The target is a ribbon-helix-helix protein with a CopG domain, and the sequence here may be just one domain of it. The site combines a helical surface rich in hydrophobic side chains with a C-terminal loop of aspartates and phenylalanines.

Target sequence: MASSKIAIKIDASVYEKISAEARQNNLNKTEMLELIVENYFHDQTIEQGNAELKSIIRSYNENLAAISENLKKLAGDSETTKNYIRMFFEELTGVYDPDDLDGDFNFKK

The starting binder is a helical miniprotein of 93 residues: SPEMEAMARLQDRILAQAINGPVDQFPELRRTIRRSARQAMEDIDEVLALIDRADSAEDRQRHLDELEGLLKFLVGLWAAHQIIRLRRRLAAA

The two are predicted to dock like this:
Amino acid sequence: MASSKIAIKIDASVYEKISAEARQNNLNKTEMLELIVENYFHDQTIEQGNAELKSIIRSYNENLAAISENLKKLAGDSETTKNYIRMFFEELTGVYDPDDLDGDFNFKK
Amino acid sequence: SPEMEAMARLQDRILAQAINGPVDQFPELRRTIRRSARQAMEDIDEVLALIDRADSAEDRQRHLDELEGLLKFLVGLWAAHQIIRLRRRLAAA
Repeated sequence: MASSKIAIKIDASVYEKISAEARQNNLNKTEMLELIVENYFHDQTIEQGNAELKSIIRSYNENLAAISENLKKLAGDSETTKNYIRMFFEELTGVYDPDDLDGDFNFKK
Repeated sequence: SPEMEAMARLQDRILAQAINGPVDQFPELRRTIRRSARQAMEDIDEVLALIDRADSAEDRQRHLDELEGLLKFLVGLWAAHQIIRLRRRLAAA
């Protein structure tokens, strides 16, 4: 694995905290700094994933409510119903998804 | 209807597997989602034809209720698909 070198100047109290933590974990300072940075990026990844999950759930609930609401309004007109379904699923299935290469959620007529 | 109840149970199992299931089973789960989505889209086409041919408001409403169930099922499969994508990405990070 390739490695790179950086040189930094940091506050003495931060340096001592890193040194103390390294000793507590039986690591040298470089290893400890790498672990701290890895944990920071891991925490950012978790936060981004949680936000994306919330967005998926929100969209799911909004789509369920929209289906029920709009079908009640469209009960007597099959052509209007077809147009609603077309527009709804064009928005839902028309979003590019590189994992959906076969178009599994593509509603076509 | 028994068909709609069976469909709702399948959706619940798929969502549970997407949310809580092991990542190494996702290829099989994705295949199940694909098959179920294709079947649902075929069923939607049939239901739309039944709506066009309905001779009474009662029959038309029955078909619209079936359509609502199929659309909700398909949205559930879409949500499961998105959750699988997310979890695969997080597992690879």

Nothing here is measured in a laboratory: every structure and outcome is a computed prediction. Each round applies script-chosen edits to the working design, the best binder so far. Edited residues always belong to the binder.

## Round 1

Q: With glutamine in place of Arg34 and valine in place of Leu67, how does binding compare?

A: It is predicted to be comparable, so the working design stays. On helix 2, neutral Gln34 gives up a salt bridge to target Asp104. On helix 3, Val67 still meets target Ile85. That bridge appears dispensable in this setting.

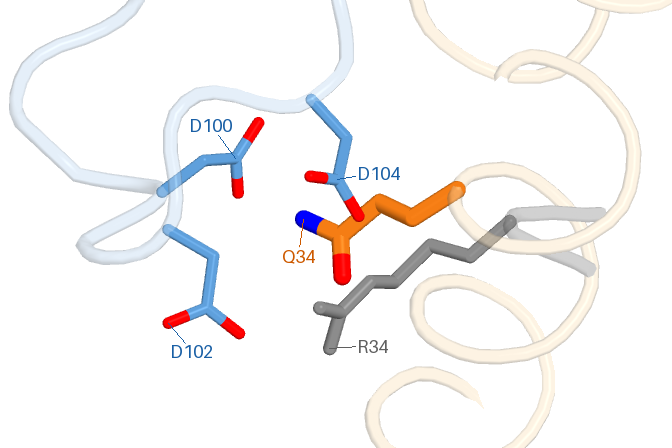
Glutamine in place of Arg34 near target Asp100, Asp102 and Asp104, with the old side chain gray, the new orange and the target's residues blue. These views use one predicted model apiece and draw its polar contacts as dashes; the description keeps to bonds found in a majority of the models.

## Round 2

Q: Is there any benefit from phenylalanine in place of Leu71 and isoleucine in place of Leu77?

A: None; the pair is a predicted liability. From helix 3, binder Leu71 nestles among target Ile67, Ile85 and Phe89, while Leu77 meets target Phe105. The variant cannot be placed reliably, so crowding by the larger ring is only a guess.

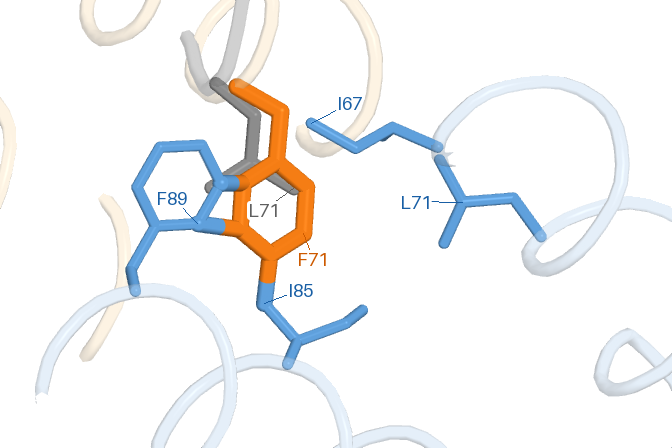
Phenylalanine in place of binder Leu71, with target Ile67, Leu71, Ile85 and Phe89.

## Round 3

Q: Do leucine in place of Ile44, tyrosine in place of Asp52 and serine in place of Ala93 undermine the working design?

A: Yes, predicted binding is worse, with no dependable bound structure. Asp52, on helix 2, normally hydrogen-bonds to target Ser78 and pairs with target Lys82. The other edited positions have little contact, making the bulky, uncharged tyrosine a plausible cause.

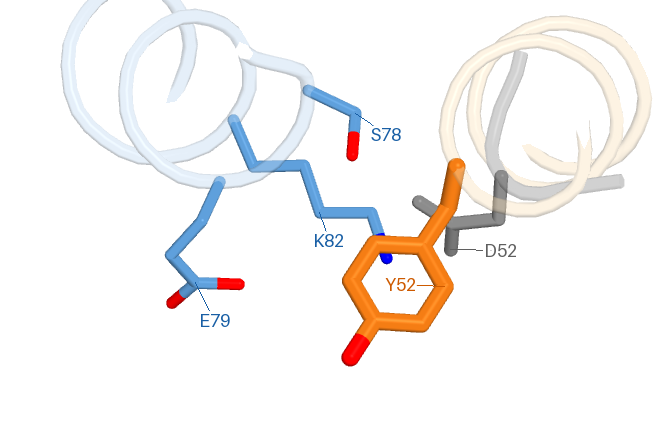
Tyrosine in place of Asp52, overlaid on the earlier design's pose, with target Ser78, Glu79 and Lys82.

## Round 4

Q: How does the binder fare with phenylalanine in place of Leu15, glycine in place of Lys72 and methionine in place of Arg85?

A: It is predicted to bind worse, and its placement is uncertain. Leu15, on helix 1, only grazes target Tyr60, but Lys72 hydrogen-bonds to target Ser68 and Arg85 pairs with target Asp97. Their replacements cannot supply that polar chemistry, and glycine may loosen helix 3.

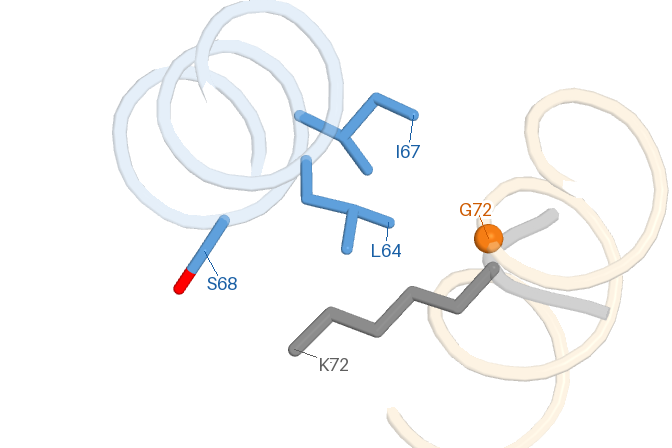
Glycine in place of Lys72, with target Leu64, Ile67 and Ser68.

## Round 5

Q: Is anything gained from lysine in place of Arg30 and proline in place of Leu90?

A: No, modelled binding suffers, and no clear arrangement emerges. In the working design, Arg30 forms a salt bridge with target Asp104 and Leu90 rests on target Gly49. Lysine has a shorter reach, and proline may distort the end of helix 3.

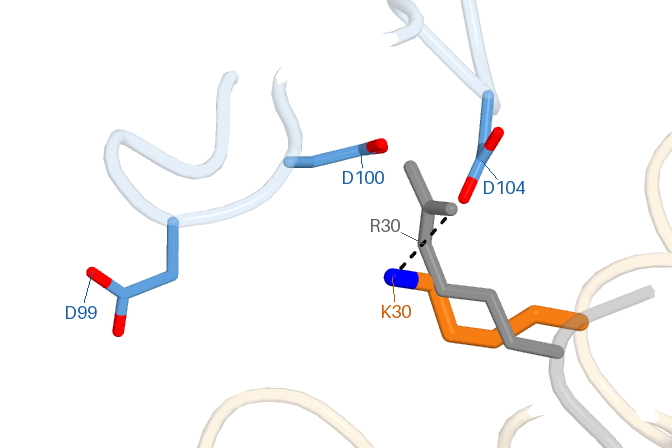
Lysine in place of Arg30, with target Asp99, Asp100 and Asp104.

## Round 6

Q: Do tyrosine in place of Glu68 and leucine in place of Val75 weaken the interface?

A: Yes, according to the prediction. Tyr68 spreads onto target Leu64 and Ile67 but loses the hydrogen bond to target Ser68, as does binder Lys72. Leu75 trades target Phe88 for Leu64. The added bulk may keep helix 3 from seating closely.

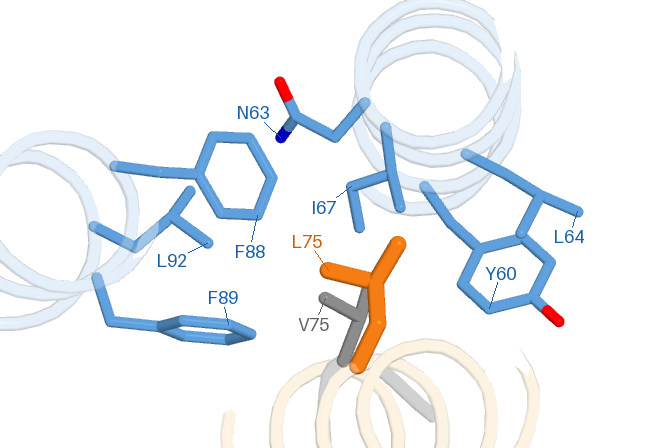
Leucine in place of Val75, with target residues including Tyr60, Asn63, Leu64 and Phe88.

## Round 7

Q: With tryptophan in place of Ile33 and serine in place of His81, how does binding compare?

A: It is predicted to be better, and both edits enter the working design. Trp33, on helix 2, loses isoleucine's contact with target Phe105. Ser81, on helix 3, still touches that ring but lacks histidine's hydrogen bond to target Asp97. Binder Leu15 settles onto target Tyr60, while salt bridges to target Lys82 and Asp97 disappear. These contacts do not readily explain the gain.

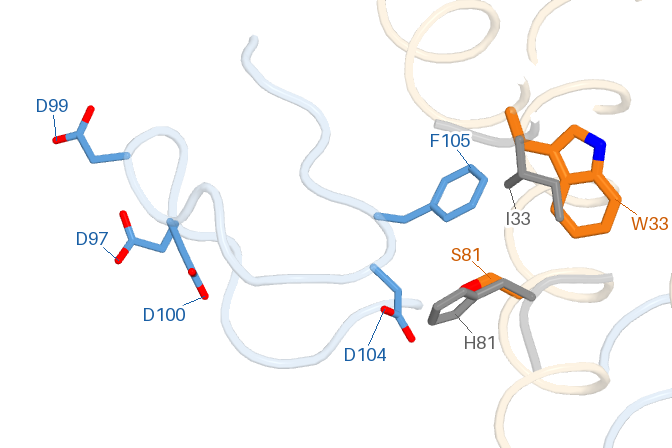
Serine in place of His81 and tryptophan in place of Ile33, with target residues including Asp97, Asp104 and Phe105.

## Round 8

Q: Does binding benefit from lysine in place of Arg30 and glycine in place of Leu71?

A: No, it is expected to weaken. Lys30 loses the salt bridge to target Asp104. Gly71 merely brushes target Ile67 and Phe89, and the binder shifts. Removing the leucine probably leaves a hollow in the hydrophobic interface.

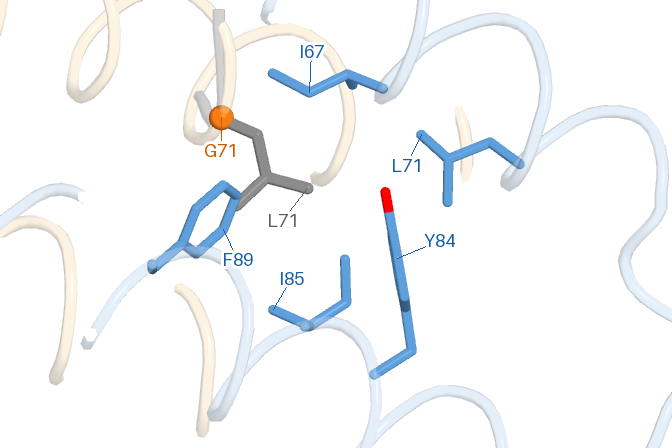
Glycine in place of binder Leu71, with target residues including Ile67, Ile85 and Phe89.

## Round 9

Q: Do methionine in place of Gln11 and tyrosine in place of Leu86 undermine the working design?

A: Yes, predicted binding is far worse, with no trustworthy placement. Gln11, on helix 1, ordinarily hydrogen-bonds to target Tyr60, a role methionine fills poorly. Leu86, on helix 3, lies against target Gly49, Glu52 and Leu53, where tyrosine may not fit.

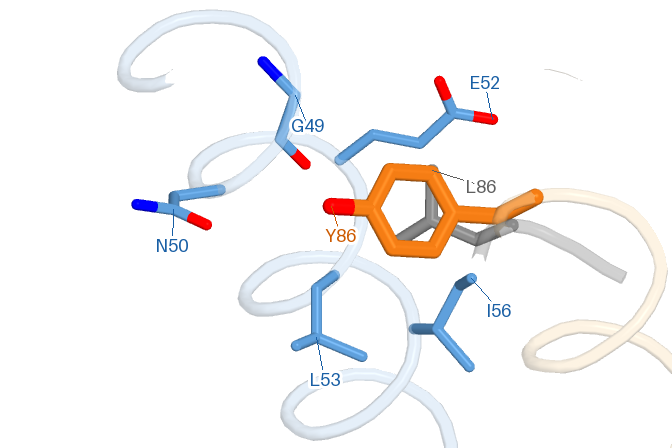
Tyrosine in place of Leu86, with target residues including Gly49, Glu52 and Leu53.

## Round 10

Q: How does the binder fare with arginine in place of Glu42 and glycine in place of Ser81?

A: Computed binding is worse. Position 42, on helix 2, has no lasting target contact either way. Gly81 loses serine's contact with target Phe105, and binder Leu77 also leaves that ring, perhaps because glycine makes helix 3 more flexible.

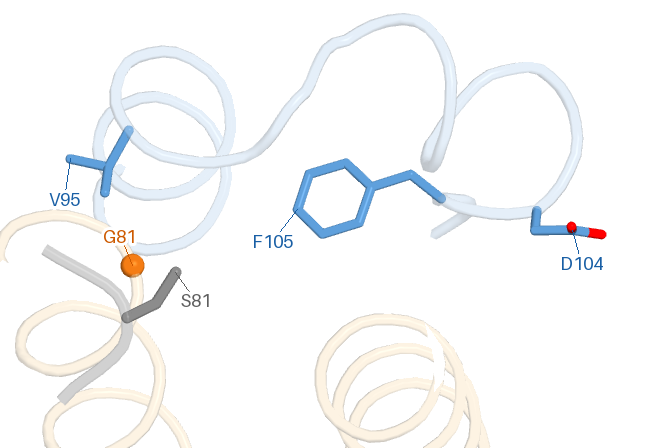
Glycine in place of Ser81, with target Val95, Asp104 and Phe105.

## Round 11

Q: Is there any benefit from glutamate in place of Arg30 and lysine in place of Arg85?

A: None; together they are a predicted liability. Both arginines pair with target Asp104 in the working design. Lys85 turns to target Asp100, while Glu30 holds no stable contact. The acidic loop probably repels the new negative charge.

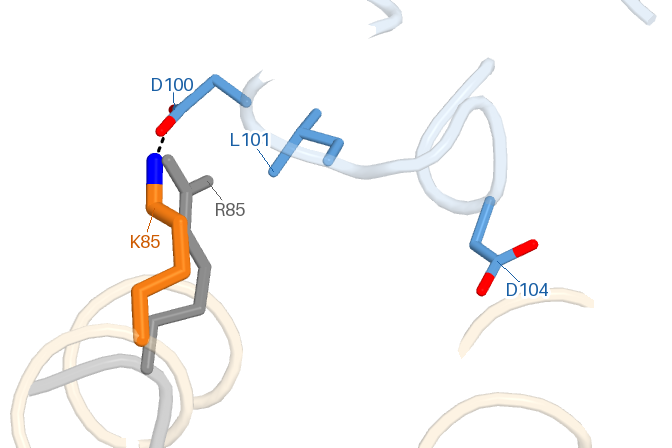
Lysine in place of Arg85, with target Asp100, Leu101 and Asp104.

## Round 12

Q: Do phenylalanine in place of Lys72 and histidine in place of Arg89 weaken the interface?

A: Yes, severely in the prediction, which yields no reliable complex. Lys72 lies along target Leu64 and Ile67 and bonds to target Ser68; further along helix 3, Arg89 pairs with target Glu52. Phenylalanine cannot make that hydrogen bond and histidine is mostly neutral, so either could contribute.

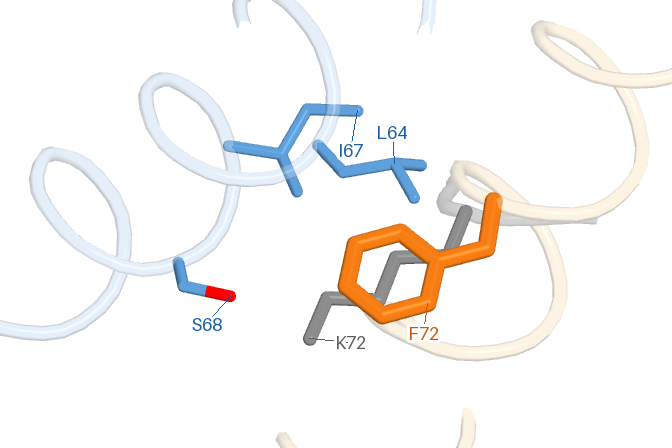
Phenylalanine in place of Lys72, with target Leu64, Ile67 and Ser68.

## Round 13

Q: With tyrosine in place of Met41 and arginine in place of Leu64, how does binding compare?

A: It is modelled as better, and both edits carry forward. Tyr41, on helix 2, keeps methionine's contact with target Phe107 and adds a hydrogen bond to its backbone. Binder position 64, on helix 3, only skims the target before and after. The new bond is a plausible explanation, though neither edit is tested alone.

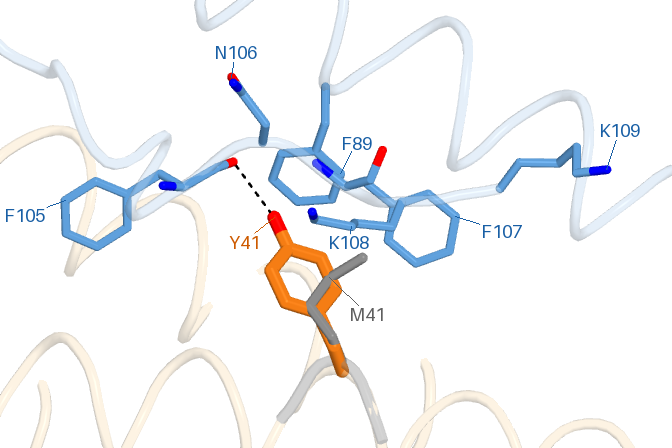
Tyrosine in place of Met41, with target residues including Phe89, Phe105 and Phe107.

## Round 14

Q: Is anything gained from tyrosine in place of Asp52 and tyrosine in place of Leu67?

A: No, predicted binding falls sharply, leaving the binder's position unresolved. Asp52 normally hydrogen-bonds to target Ser78, and Leu67 sits against target Ile85. As round 3 also suggests, this end of the site may lack room for large rings.

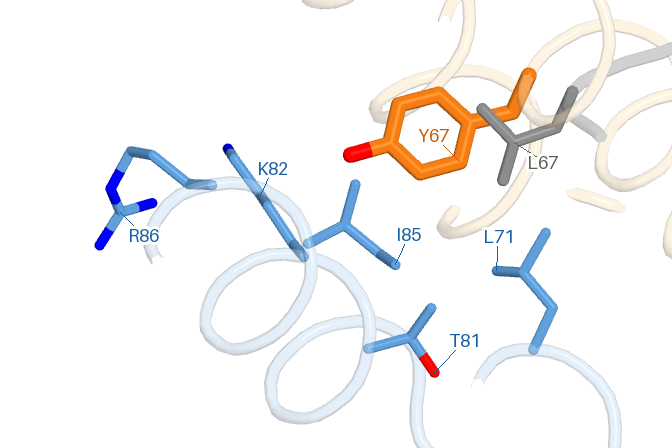
Tyrosine in place of Leu67, with target residues including Thr81, Lys82 and Ile85.

## Round 15

Q: Do isoleucine in place of Trp33, arginine in place of Tyr41 and valine in place of Ile44 undermine the working design?

A: No, they are predicted to build on it, and all are kept. The restored Ile33 regains target Phe105. Arg41 moves the backbone hydrogen bond from target Phe107 to Asp104, lying along both and Phe105. Val44 meets target Phe107, whereas isoleucine only grazed target Ile85. Arginine's long stem and positive tip plausibly suit this aromatic, acidic loop, but the gain belongs to the set.

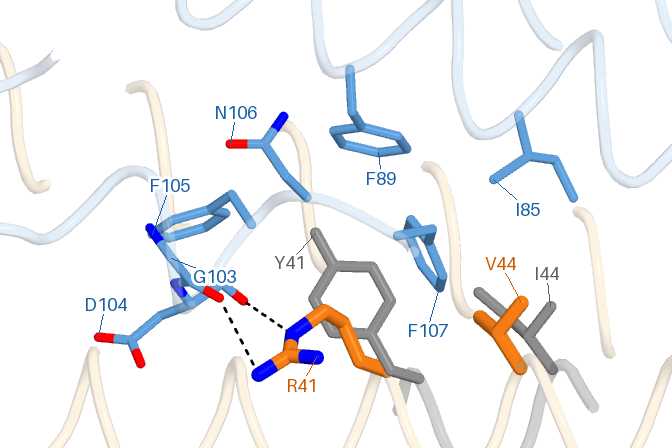
Arginine in place of Tyr41 and valine in place of Ile44, with target residues including Asp104, Phe105 and Phe107.

## Round 16

Q: How does the binder fare with methionine in place of Arg41 and alanine in place of Leu71?

A: It is predicted to bind worse. Met41 leaves the loop for target Ile85 and Arg86, forfeiting the backbone hydrogen bond. Ala71 keeps target Ile67 and Ile85 but no longer reaches target Leu71 or Phe89. Either loss could matter.

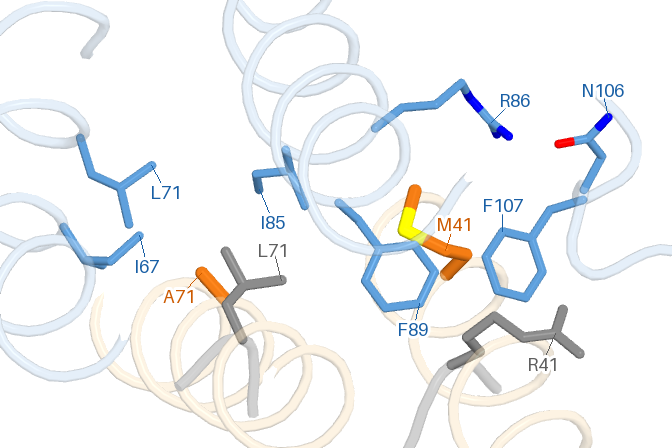
Methionine in place of Arg41 and alanine in place of binder Leu71, with target residues including Ile67, Ile85, Arg86 and Phe89.

## Round 17

Q: Does binding benefit from methionine in place of Arg41 and lysine in place of Arg85?

A: No, computed binding is far worse. Met41 touches target Phe89 and Phe107 but loses the bond to the backbone of target Asp104. Lys85 touches target Asp97 without arginine's salt bridge. Poorer polar anchoring of the loop may explain the drop.

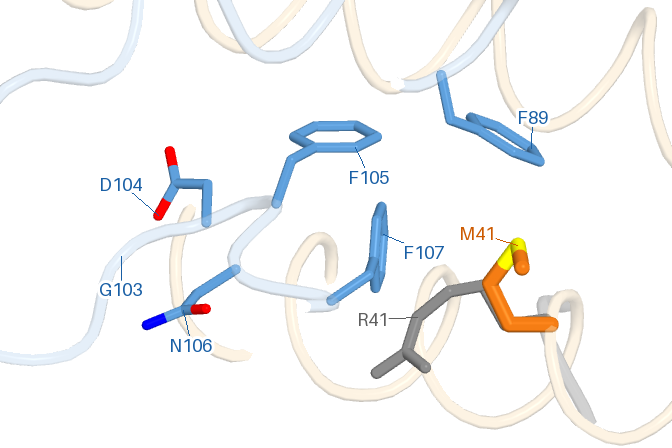
Methionine in place of Arg41, with target residues including Phe89, Asp104 and Phe107.

## The resulting design

The best design overall comes from round 15: SPEMEAMARLQDRILAQAINGPVDQFPELRRTIRRSARQAREDVDEVLALIDRADSAEDRQRHRDELEGLLKFLVGLWAASQIIRLRRRLAAA

It differs from the start by Arg41, Val44, Arg64 and Ser81. It is predicted to bind far better, with a confidently modelled interface.

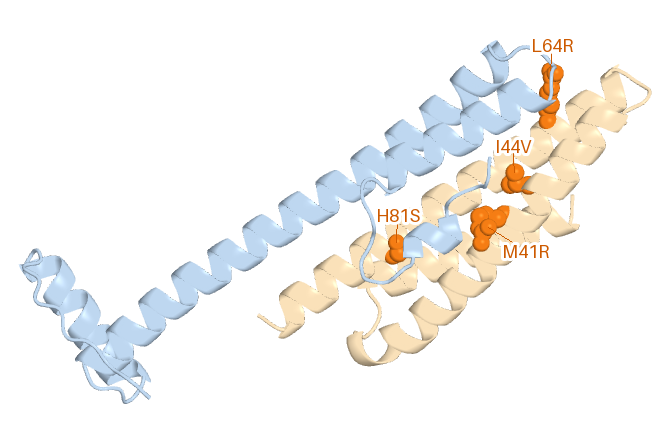
The whole final complex, with the target pale blue, the binder pale orange and side chains that differ from the start as orange spheres.

## What this target wants

Against the target's helices, the predictions favor moderately sized hydrophobic side chains. Binder Leu48, Leu67, Leu71 and Val75 cover the patch around target Ile67, Ile85 and Phe89, while binder Ile83 and Leu86 meet target Leu53. Polar partners accompany them: binder Asp52 for target Ser78, binder Glu68 and Lys72 for target Ser68, and binder Arg89 for target Glu52.

Along the target's loop, the predictions favor arginines at binder positions 30, 41 and 85, able to engage aspartates or backbone. Binder Ile33, Val44, Leu74, Leu77 and Trp78 supply hydrophobic cover for target Phe105 and Phe107, and serine is the preferred residue tried at binder position 81.

Because edits always come in groups, single-position lessons remain inferences. Still, the predictions argue against glycine in the binding helix, proline near its end, negative charge facing the acidic loop, shrinking binder Leu71, and aromatic rings at binder positions 52, 67, 68, 71, 72 and 86.